# Nanobody replacements against a bacterial DUF2470 domain-containing protein

Target, a bacterial DUF2470 domain-containing protein: MAAYERLTAMNGEEAVRLAASYLKERIPLEVVAEDDHSVTLSGGDGTVTISAHSHGMETAVSVTTDQLRTSRIDIEAQHYLNQLPYQPGDKQRR

Starting nanobody, numbered sequentially along its chain: EVQLVESGGGVVQPGGSLRLSCAASGSWMWKRTKAWYRQAPGKQRELVALIWEEQITFSADSVKGRFTISRVNAKDTVYLQMNSLRPEDTALYYCYMVAGVRTQYNAYWGQGTLVTVSS

The two are predicted to dock like this:
Amino acid sequence: MAAYERLTAMNGEEAVRLAASYLKERIPLEVVAEDDHSVTLSGGDGTVTISAHSHGMETAVSVTTDQLRTSRIDIEAQHYLNQLPYQPGDKQRR
Amino acid sequence: EVQLVESGGGVVQPGGSLRLSCAASGSWMWKRTKAWYRQAPGKQRELVALIWEEQITFSADSVKGRFTISRVNAKDTVYLQMNSLRPEDTALYYCYMVAGVRTQYNAYWGQGTLVTVSS
Repeated sequence: MAAYERLTAMNGEEAVRLAASYLKERIPLEVVAEDDHSVTLSGGDGTVTISAHSHGMETAVSVTTDQLRTSRIDIEAQHYLNQLPYQPGDKQRR
Repeated sequence: EVQLVESGGGVVQPGGSLRLSCAASGSWMWKRTKAWYRQAPGKQRELVALIWEEQITFSADSVKGRFTISRVNAKDTVYLQMNSLRPEDTALYYCYMVAGVRTQYNAYWGQGTLVTVSS
């Protein structure tokens, strides 16, 4: 099981919806749980949860998977996170 | 390494328009997220608008309907069209891009272009 987190200047609700759209375009996944600040997608390649929440003056986007860091799901999740707009003052890999 | 150069800043009256441009070097690197930030005196730098995957755009509520981020067919140039400018839009505007190769992406910042809105 792997976990990732990124601070971003993007609105959390938008970041979560964007993650779902991004991953579903690339991996056969179905939404199995969803609310305004999180979504869980699942399919043959595994399960991924993306969530966002306030962290002071910034948004923290968290991704967890039931896979190893080399899996297709994990690779695409990292691609998504690495493209998020950076909050000034962040360290990119928080 | 990507270098970003902004242009198009200046002094404009309230209600006026400006178009900011950002040119990026490093044509071999994939430029993913493109954005504009701004920083007014005494404030934190804030995201103004972004474009994701060359087609999906987001903008801050304070500029929604007034500012439009866009790109040309050359994927290394991004614009910010700023209409109906207000004094509170006065700030240093920064171009921002996420760029890299394969799975290694970094954030890159321009030096900024000053926009002053005053009568």

All structures and outcomes here come from computed predictions of the interface, not from measurements.

## Arginine 32 to tyrosine, valine 98 to aspartate, arginine 102 to glycine, asparagine 106 to tyrosine

This mutant is a large predicted loss against its parent, the starting design. In the parent, binder Arg32 rests against target Gln83, while binder Val98 grazes target Asn82, Gln83 and Leu84. The mutant has no reliably modelled placement. Putting a charge at 98, where it may be shielded from water, is one possible cost.

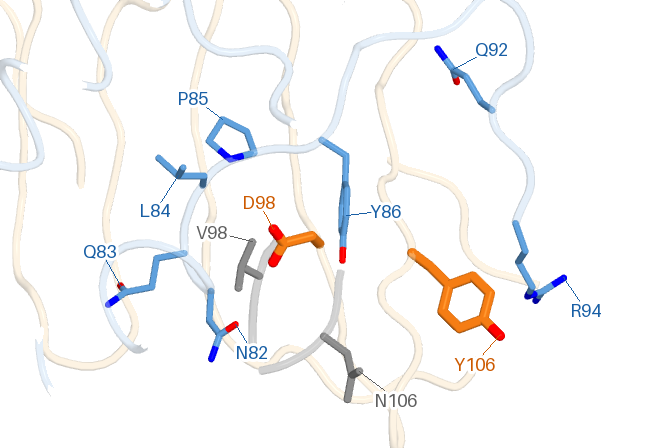
Valine 98 to aspartate and asparagine 106 to tyrosine near target Asn82 to Tyr86, with old side chains gray, new ones orange and target residues blue. Each close-up shows one of several predicted models, with close polar atoms joined by dashes; the text counts only contacts that most of the models share.

## Arginine 32 to asparagine, tyrosine 96 to glycine, valine 98 to aspartate

Predicted affinity again decreases sharply, and the binding position is uncertain. The parent's Tyr96, in the CDR3 loop, lies against target Pro85 and hydrogen-bonds to the backbone of target Tyr86. Glycine has no side chain for either job, though the other replacements may also contribute.

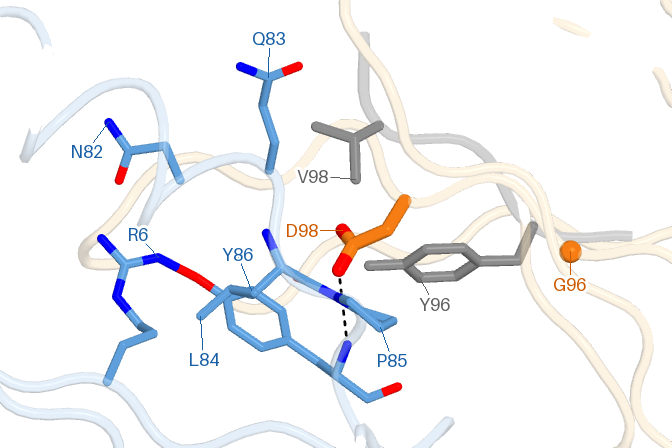
Valine 98 to aspartate and tyrosine 96 to glycine, with target Arg6 and Asn82 to Tyr86.

## Threonine 33 to serine

Predicted affinity is essentially unchanged, so the parent stays. Serine keeps this CDR1 position's hydrogen bond to the backbone of target Gln83, suggesting that threonine's extra methyl group is dispensable. Binder Tyr105 gains a hydrogen bond to target His79 without evident benefit.

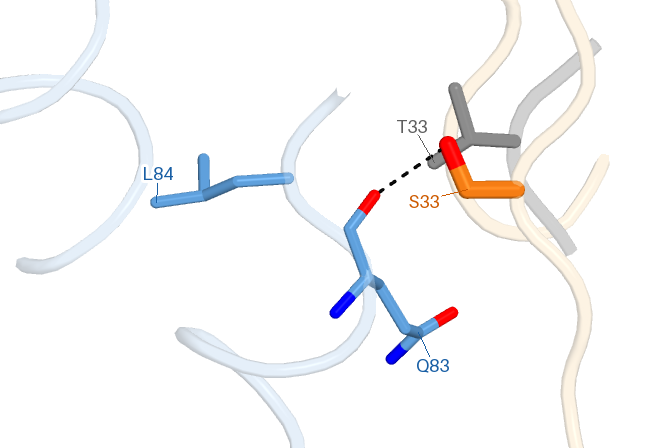
Threonine 33 to serine beside target Gln83 and Leu84.

## Arginine 32 to tyrosine, valine 98 to tyrosine, tyrosine 105 to phenylalanine, asparagine 106 to aspartate

The predicted effect is strongly negative, and no dependable complex emerges. The parent's Tyr105 sits against target Asn82, which phenylalanine could plausibly do too. A bulky ring at binder position 98 may crowd the target, but these replacements cannot be judged separately.

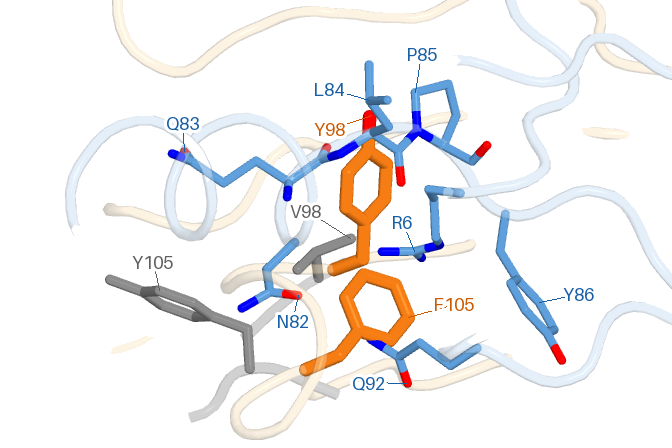
Tyrosine 105 to phenylalanine and valine 98 to tyrosine, laid onto the parent's pose near target Asn82 to Tyr86.

## Alanine 107 to glutamine

This replacement is expected to enhance affinity, and the mutant becomes the parent. Both side chains at this CDR3 position contact target Tyr86, but the longer glutamine may cover more of the ring. The predicted gain comes despite binder Thr103 losing its backbone hydrogen bond to target Asn82.

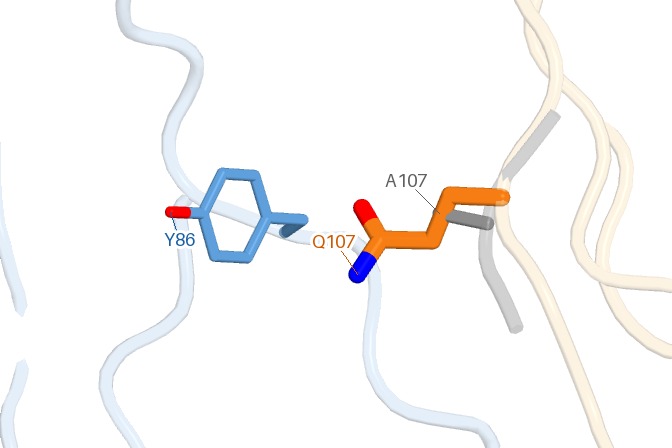
Alanine 107 to glutamine beside target Tyr86.

## Threonine 33 to serine, tryptophan 52 to leucine, phenylalanine 58 to tryptophan, glutamine 104 to glutamate

The mutant is a better predicted binder, and all four replacements carry forward. The nanobody shifts on the target. In CDR2, Leu52 keeps tryptophan's contacts with target Tyr22, Tyr80 and Gln83 but releases Leu18 and Leu84. Binder Trp58 also leaves target Leu18, stays against Met10 and Glu14, and adds a hydrogen bond to Glu14, which phenylalanine cannot donate.

Binder Glu104 forms a salt bridge with target Arg93, while binder Glu53 loses one with target Arg26. The framework's Tyr37 and Leu47 gain contact with target Pro85. No single replacement can take the credit.

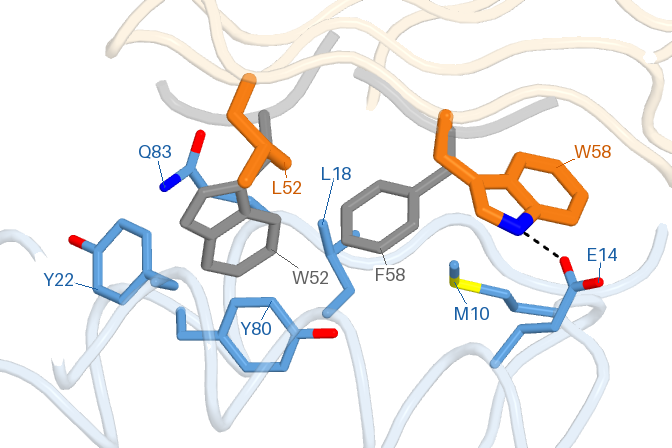
Tryptophan 52 to leucine and phenylalanine 58 to tryptophan, with the old binder laid onto the new pose near target Met10, Glu14, Tyr22 and Tyr80.

## Glutamate 54 to glycine, tryptophan 58 to phenylalanine, tyrosine 105 to leucine, glutamine 107 to histidine

A large predicted loss follows. The parent's Glu54 hydrogen-bonds to target Tyr22, His79 and Gln83, and glycine gives up that network. Binder positions 58, 105 and 107 keep touching the target but lose hydrogen bonds to its Glu14, Asn82 and Asp90 backbone, respectively. Together, these polar losses probably explain the decline.

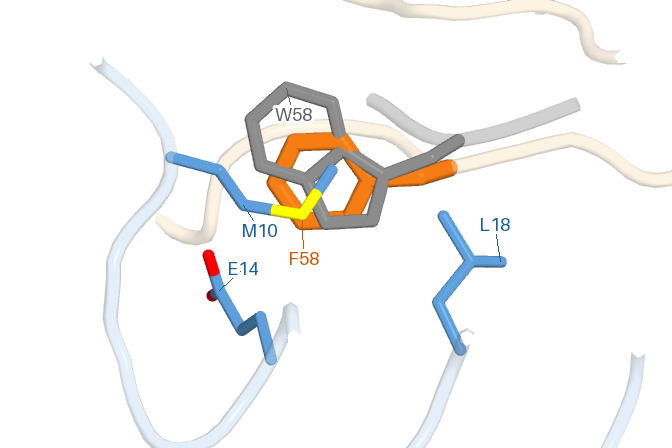
Tryptophan 58 to phenylalanine near target Met10, Glu14 and Leu18.

## Glutamate 53 to threonine, glutamate 54 to serine, tryptophan 58 to arginine, glutamine 107 to tryptophan

These replacements are expected to reduce affinity greatly, and the mutant's placement is unresolved. Each changes a residue that both touches and hydrogen-bonds to the target. Serine at 54, for example, may be too short to reach glutamate's partners.

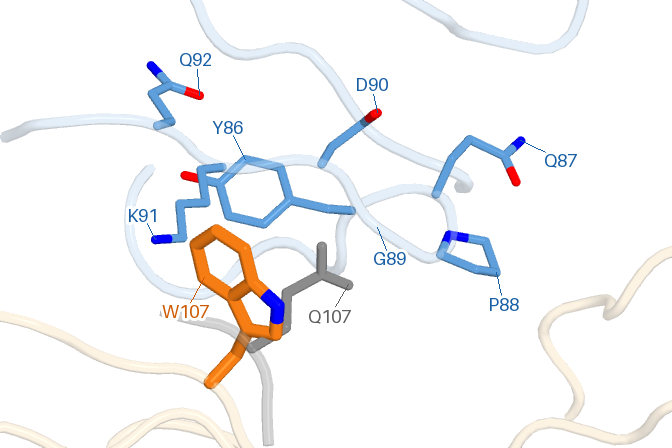
Glutamine 107 to tryptophan, laid onto the parent's pose beside target Tyr86 to Gln92.

## Glutamate 53 to threonine, isoleucine 56 to arginine, glutamine 107 to threonine

This is a much poorer predicted binder. Binder Arg56 gains a salt bridge with target Glu25 and a hydrogen bond to Ser21, and binder Thr53 still engages target Gln83. However, binder Glu54 loses its hydrogen-bond network, and Thr107 only brushes target Tyr86 and no longer bonds to Asp90. The new contacts apparently cannot make up for those lost.

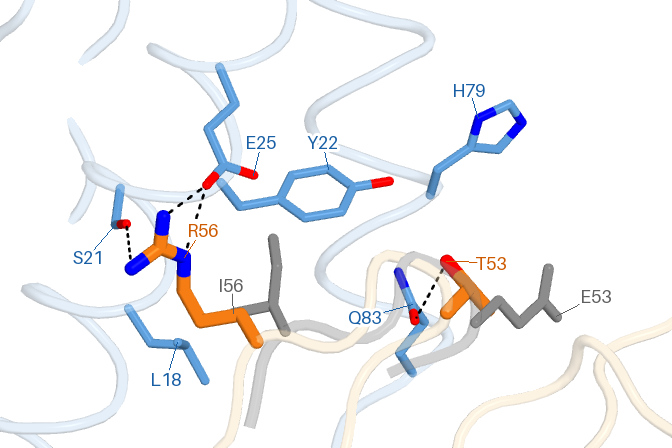
Isoleucine 56 to arginine and glutamate 53 to threonine near target Ser21, Tyr22, Glu25 and Gln83.

## Arginine 32 to leucine, valine 98 to isoleucine, tyrosine 105 to leucine

Predicted affinity increases, making this mutant the new parent. Binder Leu32 lightly touches target His79, Asn82 and Gln83, where arginine had no lasting contact in the shifted complex. Binder Ile98 rests on target Gln83, whereas valine contacted Tyr86. Binder Leu105 stays against target Asn82 without tyrosine's hydrogen bond, so that bond appears dispensable. Aliphatic side chains may suit this stretch, although their individual contributions are unknown.

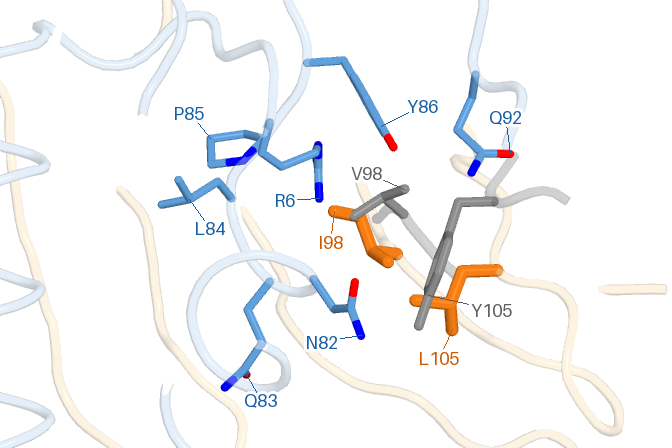
Valine 98 to isoleucine and tyrosine 105 to leucine near target Asn82 to Tyr86.

## Isoleucine 56 to glutamine

The predicted effect is negative. Glutamine keeps isoleucine's contact with target Tyr22 and adds a hydrogen bond to the Ser21 backbone, while binder Lys64 gains a salt bridge with target Glu14. Yet binder Glu54 loses its bonds to target Tyr22, His79 and Gln83, as it did in the mutant with arginine at 56. Isoleucine may help hold CDR2 where Glu54 can reach them.

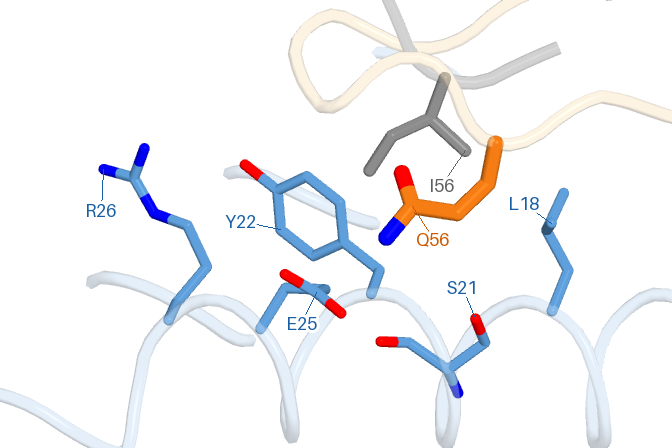
Isoleucine 56 to glutamine near target Ser21, Tyr22 and Arg26.

## Leucine 52 to glutamate, tyrosine 96 to leucine, leucine 105 to isoleucine

Predicted affinity decreases steeply, with no trustworthy model of the complex. Glutamate brings a charge to a position that sat among target Tyr22, Tyr80 and Gln83. Leucine at 96 lacks the hydroxyl for bonding to the target Tyr86 backbone. Either change could be costly.

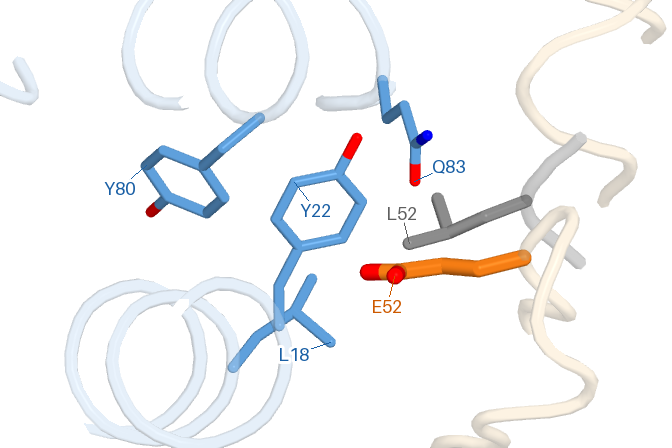
Leucine 52 to glutamate among target Leu18, Tyr22, Tyr80 and Gln83.

## Glutamate 53 to isoleucine, glutamate 54 to glycine, alanine 99 to glutamate, threonine 103 to aspartate

The result is a predicted loss. Binder Ile53 keeps its backbone hydrogen bond to target Gln83 but cannot reproduce glutamate's bond to His79. Binder Gly54 abandons its polar network and merely skims target Glu25. Positions 99 and 103 make no persistent target contact before or after, so the CDR2 changes are the likelier cause.

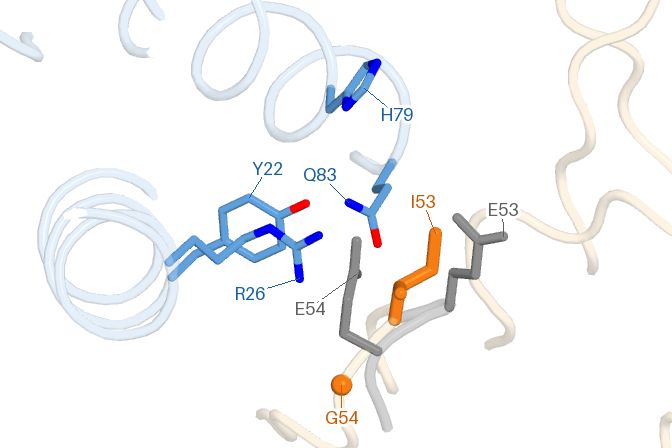
Glutamate 54 to glycine and glutamate 53 to isoleucine near target Tyr22, Arg26, His79 and Gln83.

## Tryptophan 58 to glutamine

This replacement is expected to reduce affinity. Glutamine still touches target Met10 and Glu14, and adds Leu18, but loses tryptophan's hydrogen bond to Glu14. The backbone of binder Asp61 bonds there instead. Binder Leu47 leaves target Ala9, and binder Glu54 loses its bond to target Tyr22, suggesting that the broad indole ring helps seat the wider interface.

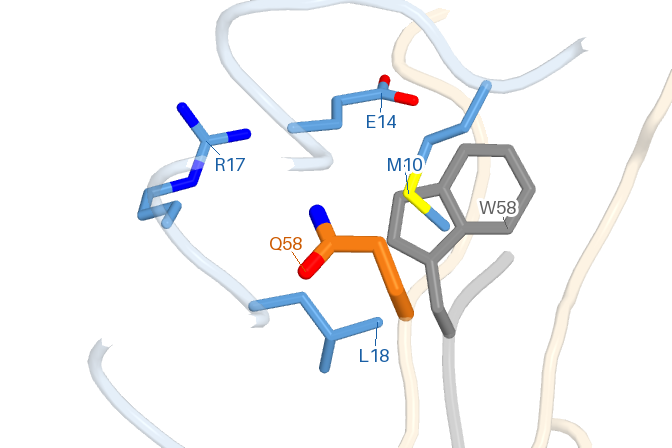
Tryptophan 58 to glutamine near target Met10, Glu14, Arg17 and Leu18.

## Leucine 50 to isoleucine, leucine 52 to phenylalanine, serine 59 to asparagine, tyrosine 96 to phenylalanine

The mutant is a far poorer predicted binder. Binder Ile50 retains contact with target Pro85, while Phe52 exchanges target Tyr22 for Leu18 and Leu84. Binder Phe96 lies against target Pro85 and Tyr86 but, lacking a hydroxyl, loses the bond to the Tyr86 backbone. That bond may matter, though this mutant does not isolate it.

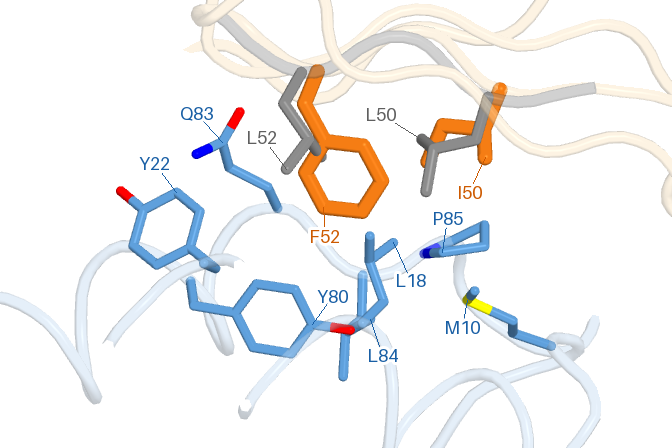
Leucine 52 to phenylalanine and leucine 50 to isoleucine near target Leu18, Tyr22, Tyr80 and Pro85.

## Serine 33 to tyrosine, tyrosine 96 to isoleucine, leucine 105 to glutamine, asparagine 106 to serine

The predicted loss is large. Binder Gln105 gains hydrogen bonds to target Gln92 and the Leu84 backbone, and binder Tyr33 gains one to target His79. However, positions 33 and 96 lose their bonds to the backbone of target Gln83 and Tyr86, and binder Glu54 loses those to target Tyr22 and His79. The original bonds seem more valuable than their substitutes.

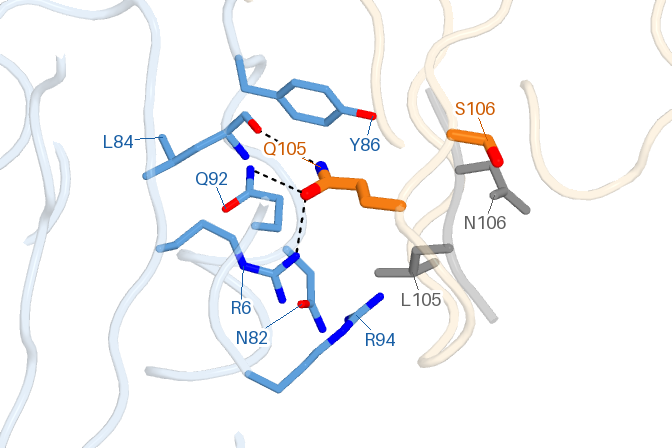
Leucine 105 to glutamine and asparagine 106 to serine near target Asn82, Leu84, Tyr86 and Gln92.

## Glutamate 53 to serine

This single replacement is expected to reduce affinity substantially. Glutamate hydrogen-bonds to target His79 and, through its backbone, to Gln83, whereas serine only grazes target Glu25. Binder Leu47 also loses target Ala9 and Met10, and binder Glu54 loses its bond to target Tyr22. Glu53 therefore appears to help position the whole binding face.

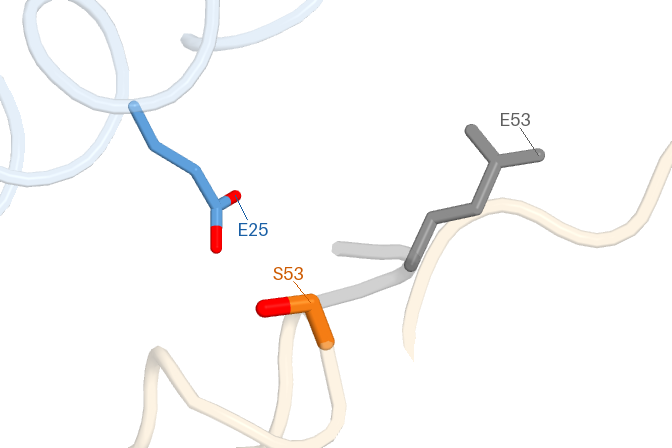
Glutamate 53 to serine near target Glu25, with the old binder laid onto the new pose.

## Serine 33 to glutamate, isoleucine 56 to leucine, isoleucine 98 to leucine, leucine 105 to methionine

The predicted effect is severely negative, and no convincing binding position is found. The hydrophobic exchanges look mild, although they alter the shapes that meet target Tyr22, Gln83 and Asn82. Glutamate at 33 is a plausible culprit, placing a larger, charged group where serine bonded to the target Gln83 backbone.

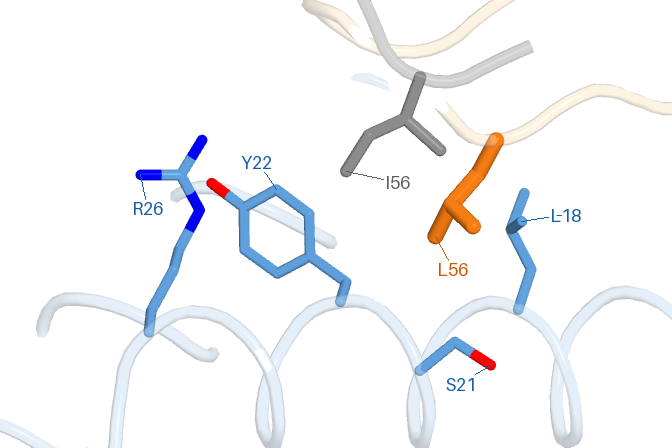
Isoleucine 56 to leucine near target Leu18, Ser21, Tyr22 and Arg26.

## Leucine 52 to tyrosine

Predicted affinity decreases dramatically, and the complex cannot be modelled with confidence. Tyrosine's rigid ring and polar tip may fit poorly where leucine met target Tyr22, Tyr80 and Gln83. Size alone is an incomplete explanation, since the starting design accommodated tryptophan here in a different pose.

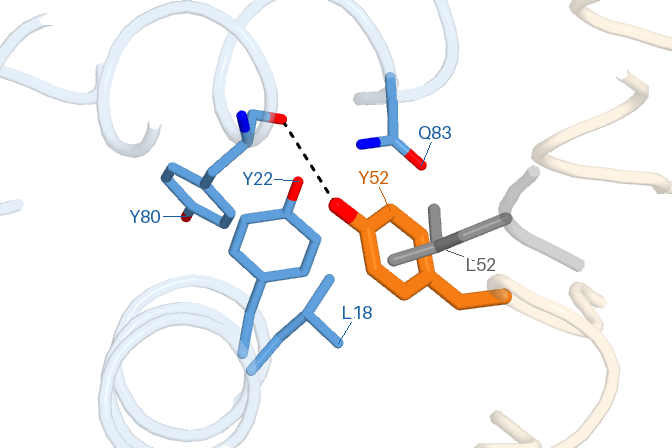
Leucine 52 to tyrosine among target Leu18, Tyr22, Tyr80 and Gln83.

## The resulting design

The best design is the last parent, a far better predicted binder than the start, with a confidently modelled interface. It carries Leu32, Ser33, Leu52, Trp58, Ile98, Glu104, Leu105 and Gln107.

Final nanobody: EVQLVESGGGVVQPGGSLRLSCAASGSWMWKLSKAWYRQAPGKQRELVALILEEQITWSADSVKGRFTISRVNAKDTVYLQMNSLRPEDTALYYCYMIAGVRTELNQYWGQGTLVTVSS

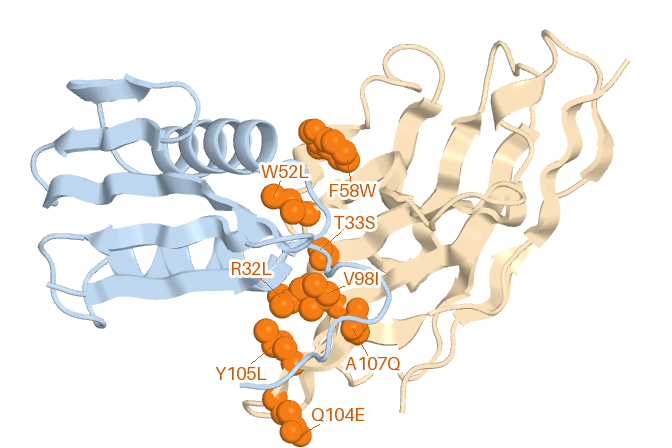
The whole final complex, with the target pale blue, the binder pale orange and side chains that differ from the start as orange spheres.

## What this target wants from a binder

Around target Tyr22, His79, Tyr80 and Gln83, the predictions favor binder glutamates at 53 and 54 for hydrogen bonding, flanked by hydrophobic Leu52 and Ile56. They also favor a small hydroxyl side chain at 33 for the target Gln83 backbone, and tryptophan at 58 to cover target Met10 and bond to Glu14.

Along target Asn82 to Asp90, they favor aliphatic Ile98 and Leu105, tyrosine at 96 to bond to the target Tyr86 backbone, and glutamine at 107 against that residue's ring. The framework's Tyr37, Arg45, Leu47 and Trp109 complete the modelled surface over target Ala9, Met10, Pro85 and Pro88, although none was varied.

Single replacements argue most directly against tyrosine at binder position 52, serine at 53, and glutamine at 56 or 58. Combined mutants also caution against removing the Glu54 side chain or the Tyr96 hydroxyl. In these predictions, a new hydrogen bond or salt bridge does not pay when it comes at the expense of the Glu54 network.